# Designing a minibinder for a Sphingomonadaceae thioesterase domain

The surface our binder covers has three parts: a loop rich in charged residues, a largely hydrophobic patch of strands and helices, and a helix near the C terminus. It belongs to a thioesterase domain-containing protein from Sphingomonadaceae.

Target sequence: MQNVKARVADIPAGFHRLDRLDEVMGGFDPVYIRQEDGGYIALGFHIARQHCNPRGNCHGGTWATMADVVMGMNVGFVTGQSGPTVSMSIDFLGAATEGQWVEGRAEILRWTPNLAFAQCRFIADGETALRANAVFRRKFPPYRDYESLLARPAELAG

The starting binder has 63 residues and four helices: SMKELARAAAKEMDAFDAMFTVNRLKNRGSPASREAAEALIEAYAEEVGSQDMYDILMELLNN

Modelled complex:
């Protein structure tokens, strides 16, 4: 039976689990986020067996997925519009292993109407395990169906 | 009703859709946008059965 005290100590304060992820991210559950200063969202996860090669080291593909997500979601939050990845460059700087808690953080360096330029780092035990930079299109329209329904006088007036 | 609209929207959203939508409603800053965000947060958290999603969405709305 798991110790509730140990589980609380494993997740830093303010991180919350994301539930109902898309199919790509669902393969990497559980994933956590925390709202931070400047409107940025940090991404966190425990390296578990599904993230690793057989030796217990976080797989390069896991890193690439997490880097893409932390940068892409922050393009959406900071600039108001998300979109597909155009390019991504990743430096795998250090091994991180099963059992470690990892935090990823992005910066949005600049954006135009059509493009956003981002970078990120993932930190495990105080060491940078990964850095990346990427270009995103700002293409996906906001999810507007719900918002546009709010502007209908008949539905708002009751 | 707004609750019915929020429930329909929540069924089509993943976690990032909900977060992006709440963040934009927060930034519009009107009383109607806030009511819509609160309705969406309740509907989404109920749909997925998640206190964590309720907590993060409310944190987004209130910051």
């Amino acid at each position: 039976m798991q110790n509730v005290k140990a589980r609380v100590a494993d997740i830093p304060a303010g991180f919350h689990r994301l539930d109902r992820l898309d199919e790509v991210m669902g393969g990497f559950d559980p994933v956590y986020i925390r709202q931070e200063d400047g409107g940025y969202i940090a991404l966190g996860f425990h390296i578990a067996r599904q993230h690793c090669n057989p030796r217990g080291n976080c797989h390069g593909g896991t890193w690439a997925t997490m880097a893409d997500v932390v940068m892409g979601m922050n393009v959406g939050f900071v600039t108001g519009q998300s979109g597909p990845t155009v390019s991504m460059s990743i430096d795998f700087l250090g091994a991180a292993t099963e059992g470690q808690w990892v935090e990823g953080r992005a910066e949005i360096l600049r954006w135009t109407p059509n493009l956003a330029f981002a970078q990120c780092r993932f930190i495990a035990d105080g060491e940078t395990a990964l850095r990346a930079n990427a270009v995103f299109r700002r293409k996906f329209p906001p999810y507007r169906d719900y918002e546009s329904l709010l502007a209908r006088p008949a539905e708002l007036a009751g | 009703s707004m609750k019915e609209l929020a429930r329909a929207a929540a069924k089509e959203m993943d976690a990032f859709d909900a977060m992006f939508t709440v963040n934009r409603l927060k930034n519009r800053g009107s009383p109607a946008s806030r009511e819509a965000a609160e309705a969406l947060i309740e509907a989404y958290a109920e749909e997925v059965g998640s206190q964590d999603m309720y907590d993060i969405l409310m944190e987004l709305l209130n910051n």

Every structure and binding change here is a computational prediction, not an experimental observation. Each candidate is built on the best design so far and compared with it.

## The strand patch and the helical face

Problem: Would the I56F variant be preferred over the starting design for engaging the target?

Solution: Yes, it is predicted to bind better. I56, in binder helix 4, rests against target H16 and I33. Phenylalanine keeps both and also reaches I41, so the larger ring probably fills this hydrophobic patch more fully. I56F is carried forward.

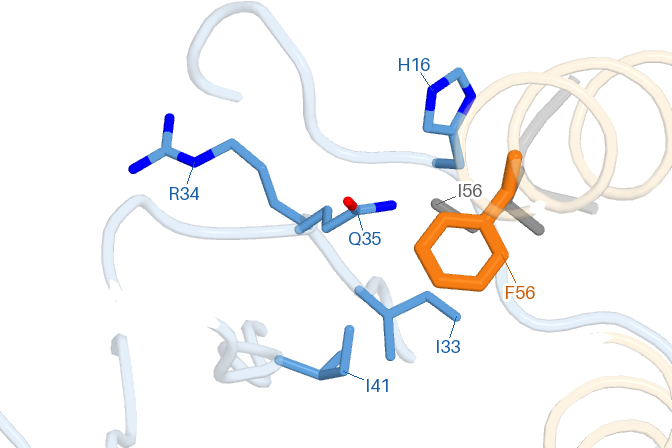
I56F with target H16, I33 and I41; in close-ups the old side chain is gray, the new one orange and target residues blue. The close-ups each come from a single predicted structure, whose polar contacts are dashed; the discussion ignores those that don't recur across predictions.

Problem: Is binding worse or better with V48A?

Solution: Neither; the prediction is about unchanged. Both side chains in helix 3 touch target R20, so valine's extra bulk seems dispensable. V48 stays.

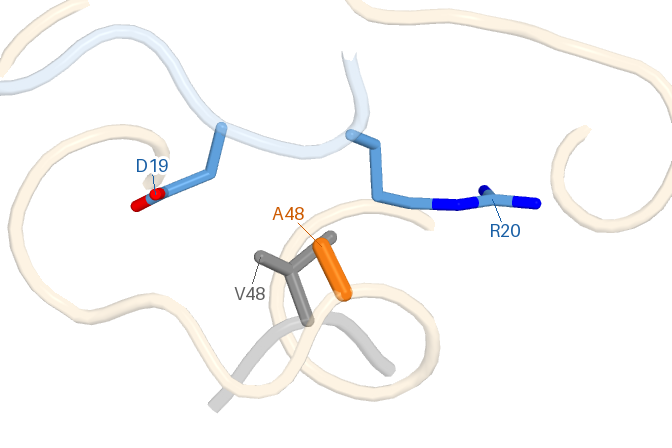
V48A with target D19 and R20.

Problem: Is the variant with D17T, M19L and T21E a stronger binder than the best design so far?

Solution: No, it is predicted to be far weaker, with no reliable placement on the target. All three changes lie in helix 2. Binder D17 forms a salt bridge with target R144, binder M19 lies against target I33, M73 and F77, and binder T21 grazes target Y146. Lost charge pairing or poorer packing could be responsible, but the effects cannot be separated.

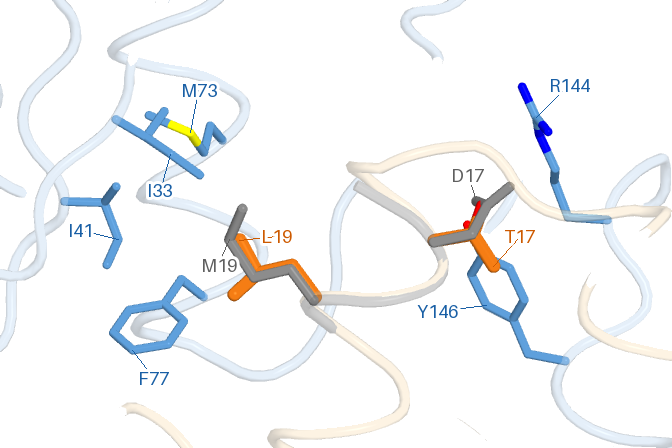
M19L and D17T overlaid on the earlier pose, with target I33, M73, F77, R144 and Y146.

Problem: Would a variant with A10W, R24V and R28V be preferred?

Solution: No, the model favors the best design so far. In helix 1, W10 leans on target R20 where A10 made a backbone hydrogen bond. In helix 2, valines replace arginines that had little contact, with V24 meeting target Y146 and V28 brushing L150. Binder A15 loses its backbone bond to target R20, and the added hydrophobic contact may not make up for such losses.

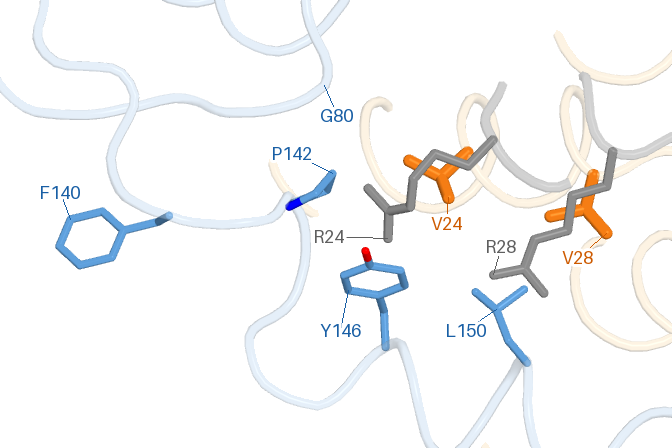
R24V and R28V with target G80, Y146 and L150.

## Helix 4 beside target H16

Problem: Is binding worse or better with F56P?

Solution: Much worse, by prediction. The ring's packing against target H16, I33 and I41 gives way to a backbone hydrogen bond with Q35, and the binder shifts. Proline probably both leaves the patch uncovered and distorts helix 4.

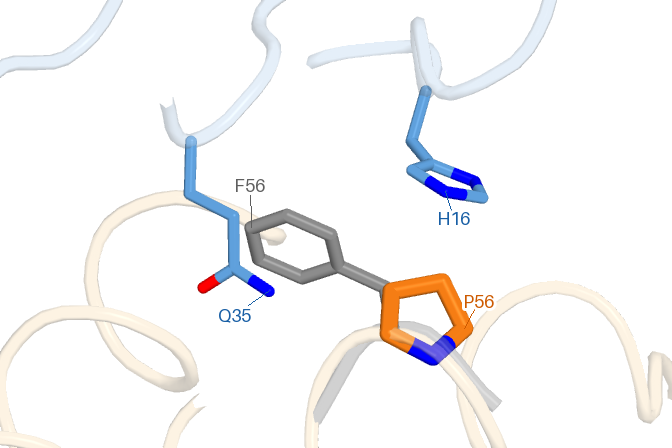
F56P with target H16 and Q35, the old binder overlaid on the new pose.

Problem: Does combining D52N, E59R and L60M give a stronger binder?

Solution: No, it is computed to be far weaker. Binder D52 lies against target H16 and R17 and hydrogen-bonds to the R17 backbone, whereas N52 only skims them. R59 keeps the bond to target H16, and M60 keeps the contact with target F77. Position 52 is thus a suspect, though it is not tested alone.

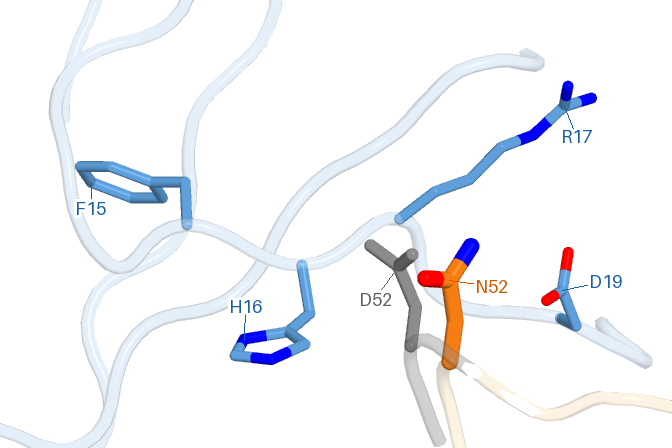
D52N with target H16, R17 and D19.

Problem: Would the D55E variant be preferred?

Solution: No; neither is predicted to bind better. Both acids only graze target H16, so the extra length apparently adds little. D55 stays.

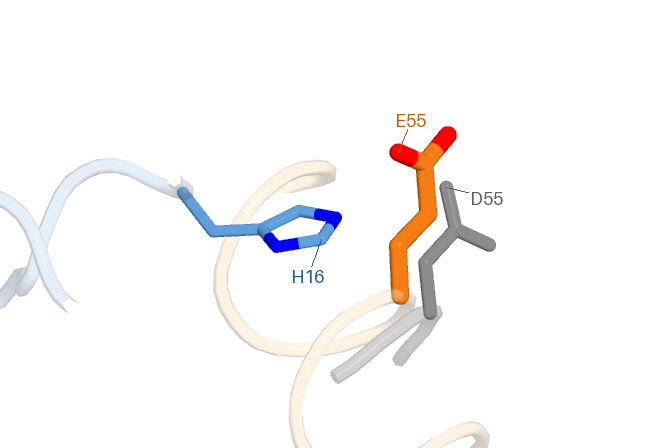
D55E with target H16.

## Around target R20 and F77

Problem: Is binding worse or better with R24D and Y44E?

Solution: The prediction is much worse, and no dependable binding mode emerges. Binder R24 has only slight contact with target G80, while Y44, in helix 3, hydrogen-bonds to the backbone of target D19. Adding acids may be costly here, since target E147 and D19 are acidic too.

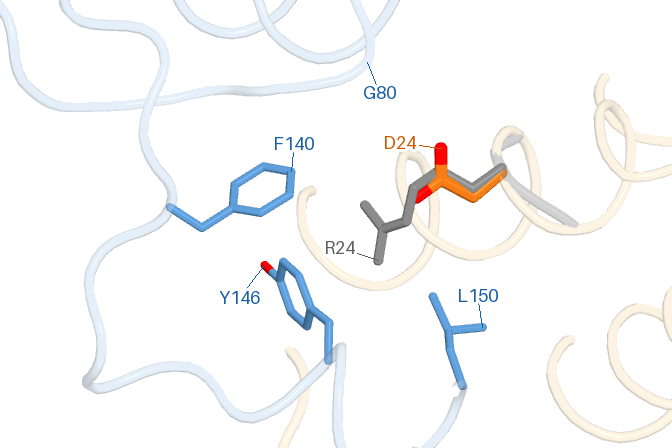
R24D overlaid on the earlier pose, with target G80, Y146 and L150.

Problem: Is the V48E variant a stronger binder?

Solution: No, it is predicted to be far weaker, and the model cannot place it confidently. Valine's contact with target R20 might suggest room for a salt bridge, but target D19 is also close. Since alanine is tolerated, the trouble is probably glutamate's charge or length.

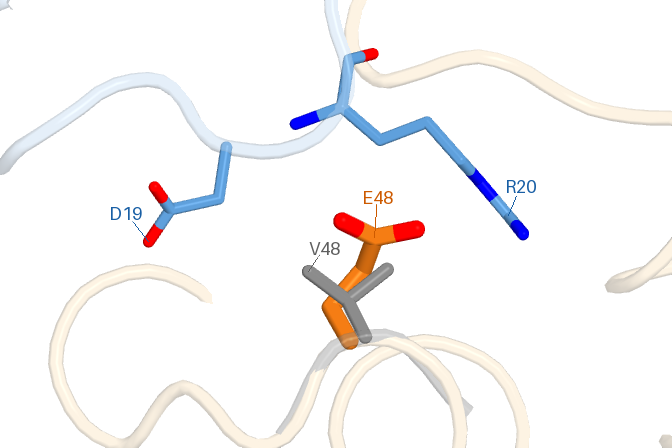
V48E overlaid on the earlier pose, with target D19 and R20.

Problem: Would a variant with L5M and F20R be preferred?

Solution: No, the best design so far is predicted to bind far better, and the variant's position is uncertain. L5, in helix 1, touches target L149. F20, in helix 2, nestles against target M73, G76 and F77. Putting a charge into that nonpolar patch is the likelier cause, although L5M may contribute.

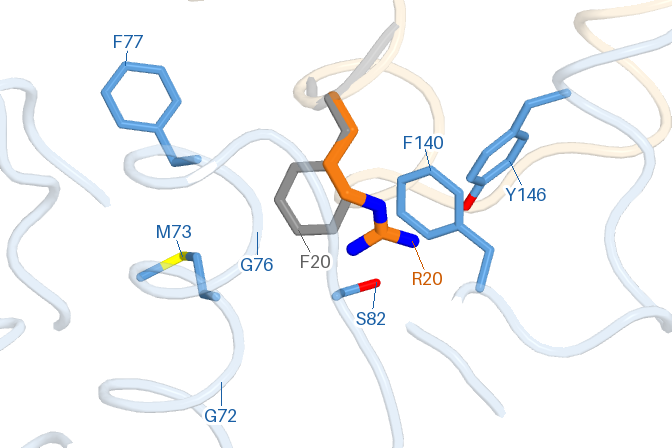
F20R overlaid on the earlier pose, with target M73, G76 and F77.

Problem: Is binding worse or better with K11S?

Solution: Neither; computed binding is about the same. Lysine and serine in helix 1 both make only marginal contact with target R20, which suggests this side chain matters little. K11 stays.

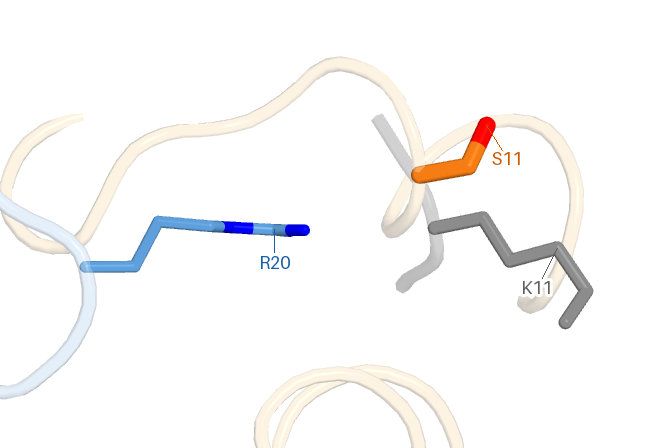
K11S with target R20.

Problem: Is the variant with M19V and Y44L a stronger binder?

Solution: No, it is predicted to be weaker. Binder M19 reaches target I33, M73 and F77, but the shorter valine just brushes I33 and I41. L44 loses tyrosine's bond to the target D19 backbone and finds no lasting contact instead. Either shortening could explain the decline.

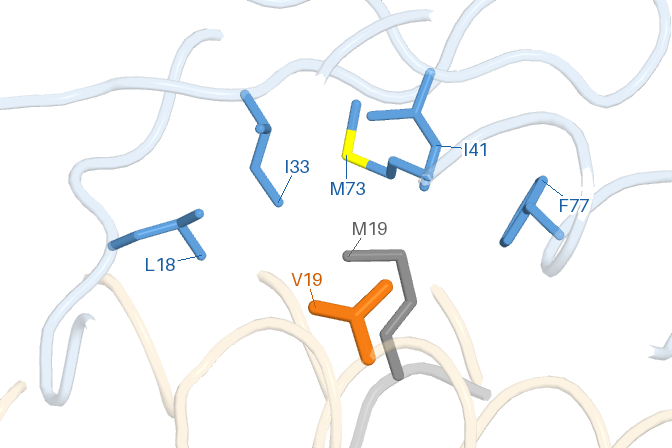
M19V with target I33, I41, M73 and F77.

Problem: Would a variant with Y44F, E47S and E59Q be preferred?

Solution: Yes, it is predicted to bind better. F44 trades the bond to the target D19 backbone for packing against target R20. S47, also in helix 3, hydrogen-bonds to that arginine in place of a salt bridge, while Q59 loses the bond to target H16. These contacts do not clearly explain the gain, though shedding two acids may help. All three changes are carried forward.

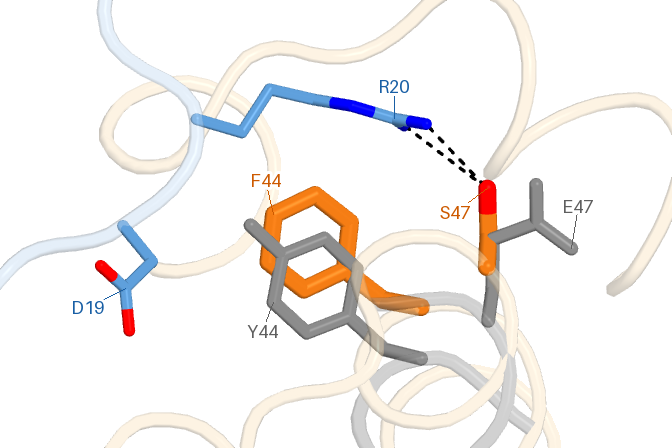
Y44F and E47S with target D19 and R20.

## Along the target loop from L18 to D22

Problem: Is binding worse or better with D14E, A15S and A39G?

Solution: It is predicted to be much worse, with no trustworthy arrangement of the complex. Binder D14, in a loop, grazes target R20, and A39 grazes target Y146. Binder A15 sits against target L18 and pairs its backbone with that of R20. Serine may disturb that close fit, or glycine may loosen helix 3.

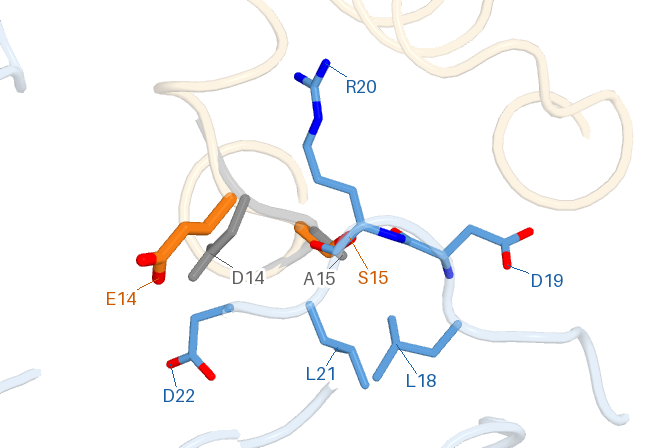
A15S and D14E overlaid on the earlier pose, with target L18, R20 and D22.

Problem: Is the S50D variant a stronger binder?

Solution: No, it is computed to be far weaker. S50, in the loop before helix 4, hydrogen-bonds to target D19. Aspartate probably repels that acid, and the binder adopts a different pose in which D50 pairs with target R137.

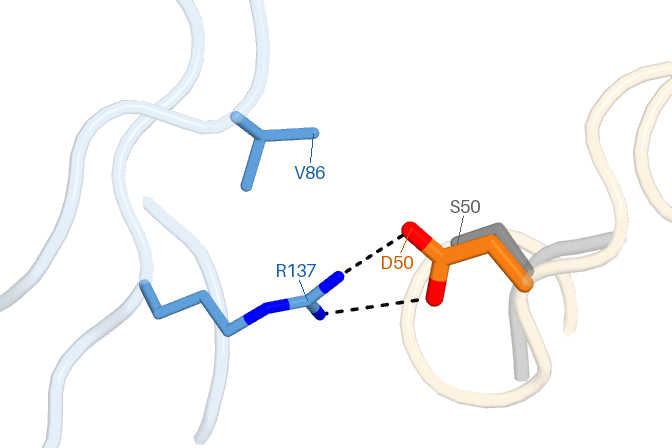
S50D with target V86 and R137, the old binder overlaid on the new pose.

Problem: Would a variant with D14Y and S33N be preferred?

Solution: Yes, the model predicts better binding. Where D14 only grazed target R20, tyrosine lies along R20, L21, D22 and E23 and hydrogen-bonds to E23. In helix 3, S33 had no persistent contact, whereas N33 bonds to the backbone of target R152. Either addition could account for the gain, and both are carried forward.

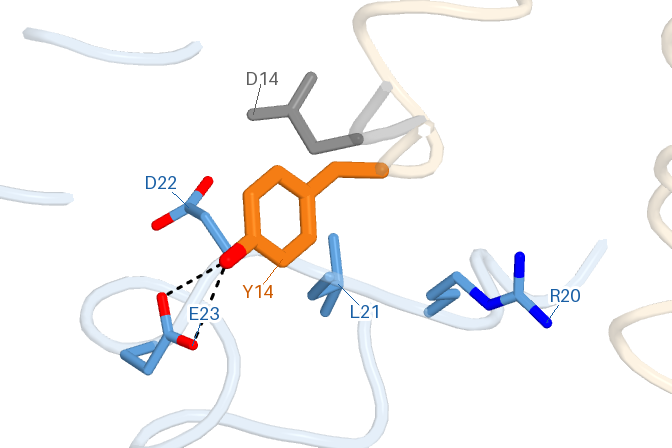
D14Y with target R20, L21, D22 and E23.

Problem: Is binding worse or better with F44Y?

Solution: Neither; the prediction hardly moves. Tyrosine regains its bond to the target D19 backbone in place of packing against R20, apparently an even trade. This suggests that Y44F alone did not drive the earlier gain. F44 stays.

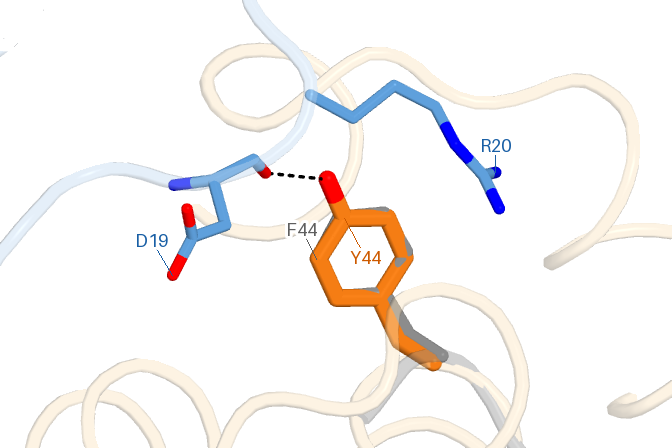
F44Y with target D19 and R20.

## What this target wants

The best design overall carries D14Y, S33N, Y44F, E47S, I56F and E59Q. It has a confidently modelled interface and is predicted to bind far better than the start.

Its sequence is: SMKELARAAAKEMYAFDAMFTVNRLKNRGSPANREAAEALIEAFAESVGSQDMYDFLMQLLNN

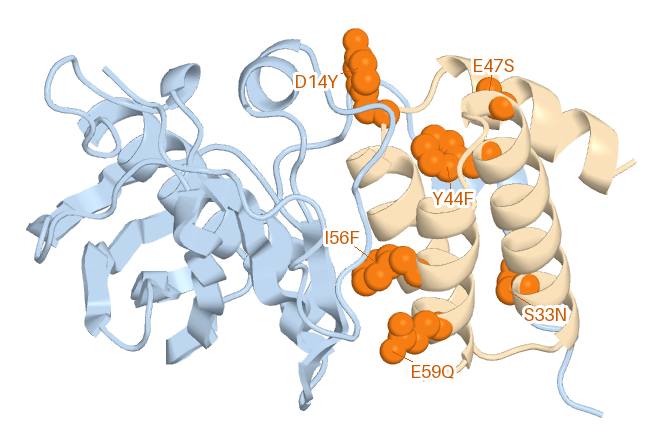
The final complex, with the target pale blue, the binder pale orange and the side chains that differ from the start as orange spheres.

The predictions favor large hydrophobic side chains on the nonpolar patch. Binder F56 covers target H16, I33 and I41, and is the only gain traced to a single change. Binder F16, M19 and F20 together cover target L18, M73 and F77.

Along the target's charged loop, the favored design has tyrosine at binder position 14, alanine at 15, an aromatic ring at 44, a small nonpolar residue at 48, serines at 47 and 50, and aspartate at 52. At the far edge, binder N33 reaches target R152. Much of this rests on grouped changes.

The predictions argue most directly against proline at binder position 56 and acids at 48 or 50, near target D19. Less certainly, they disfavor a charge at binder position 20 and branched replacements for binder M19.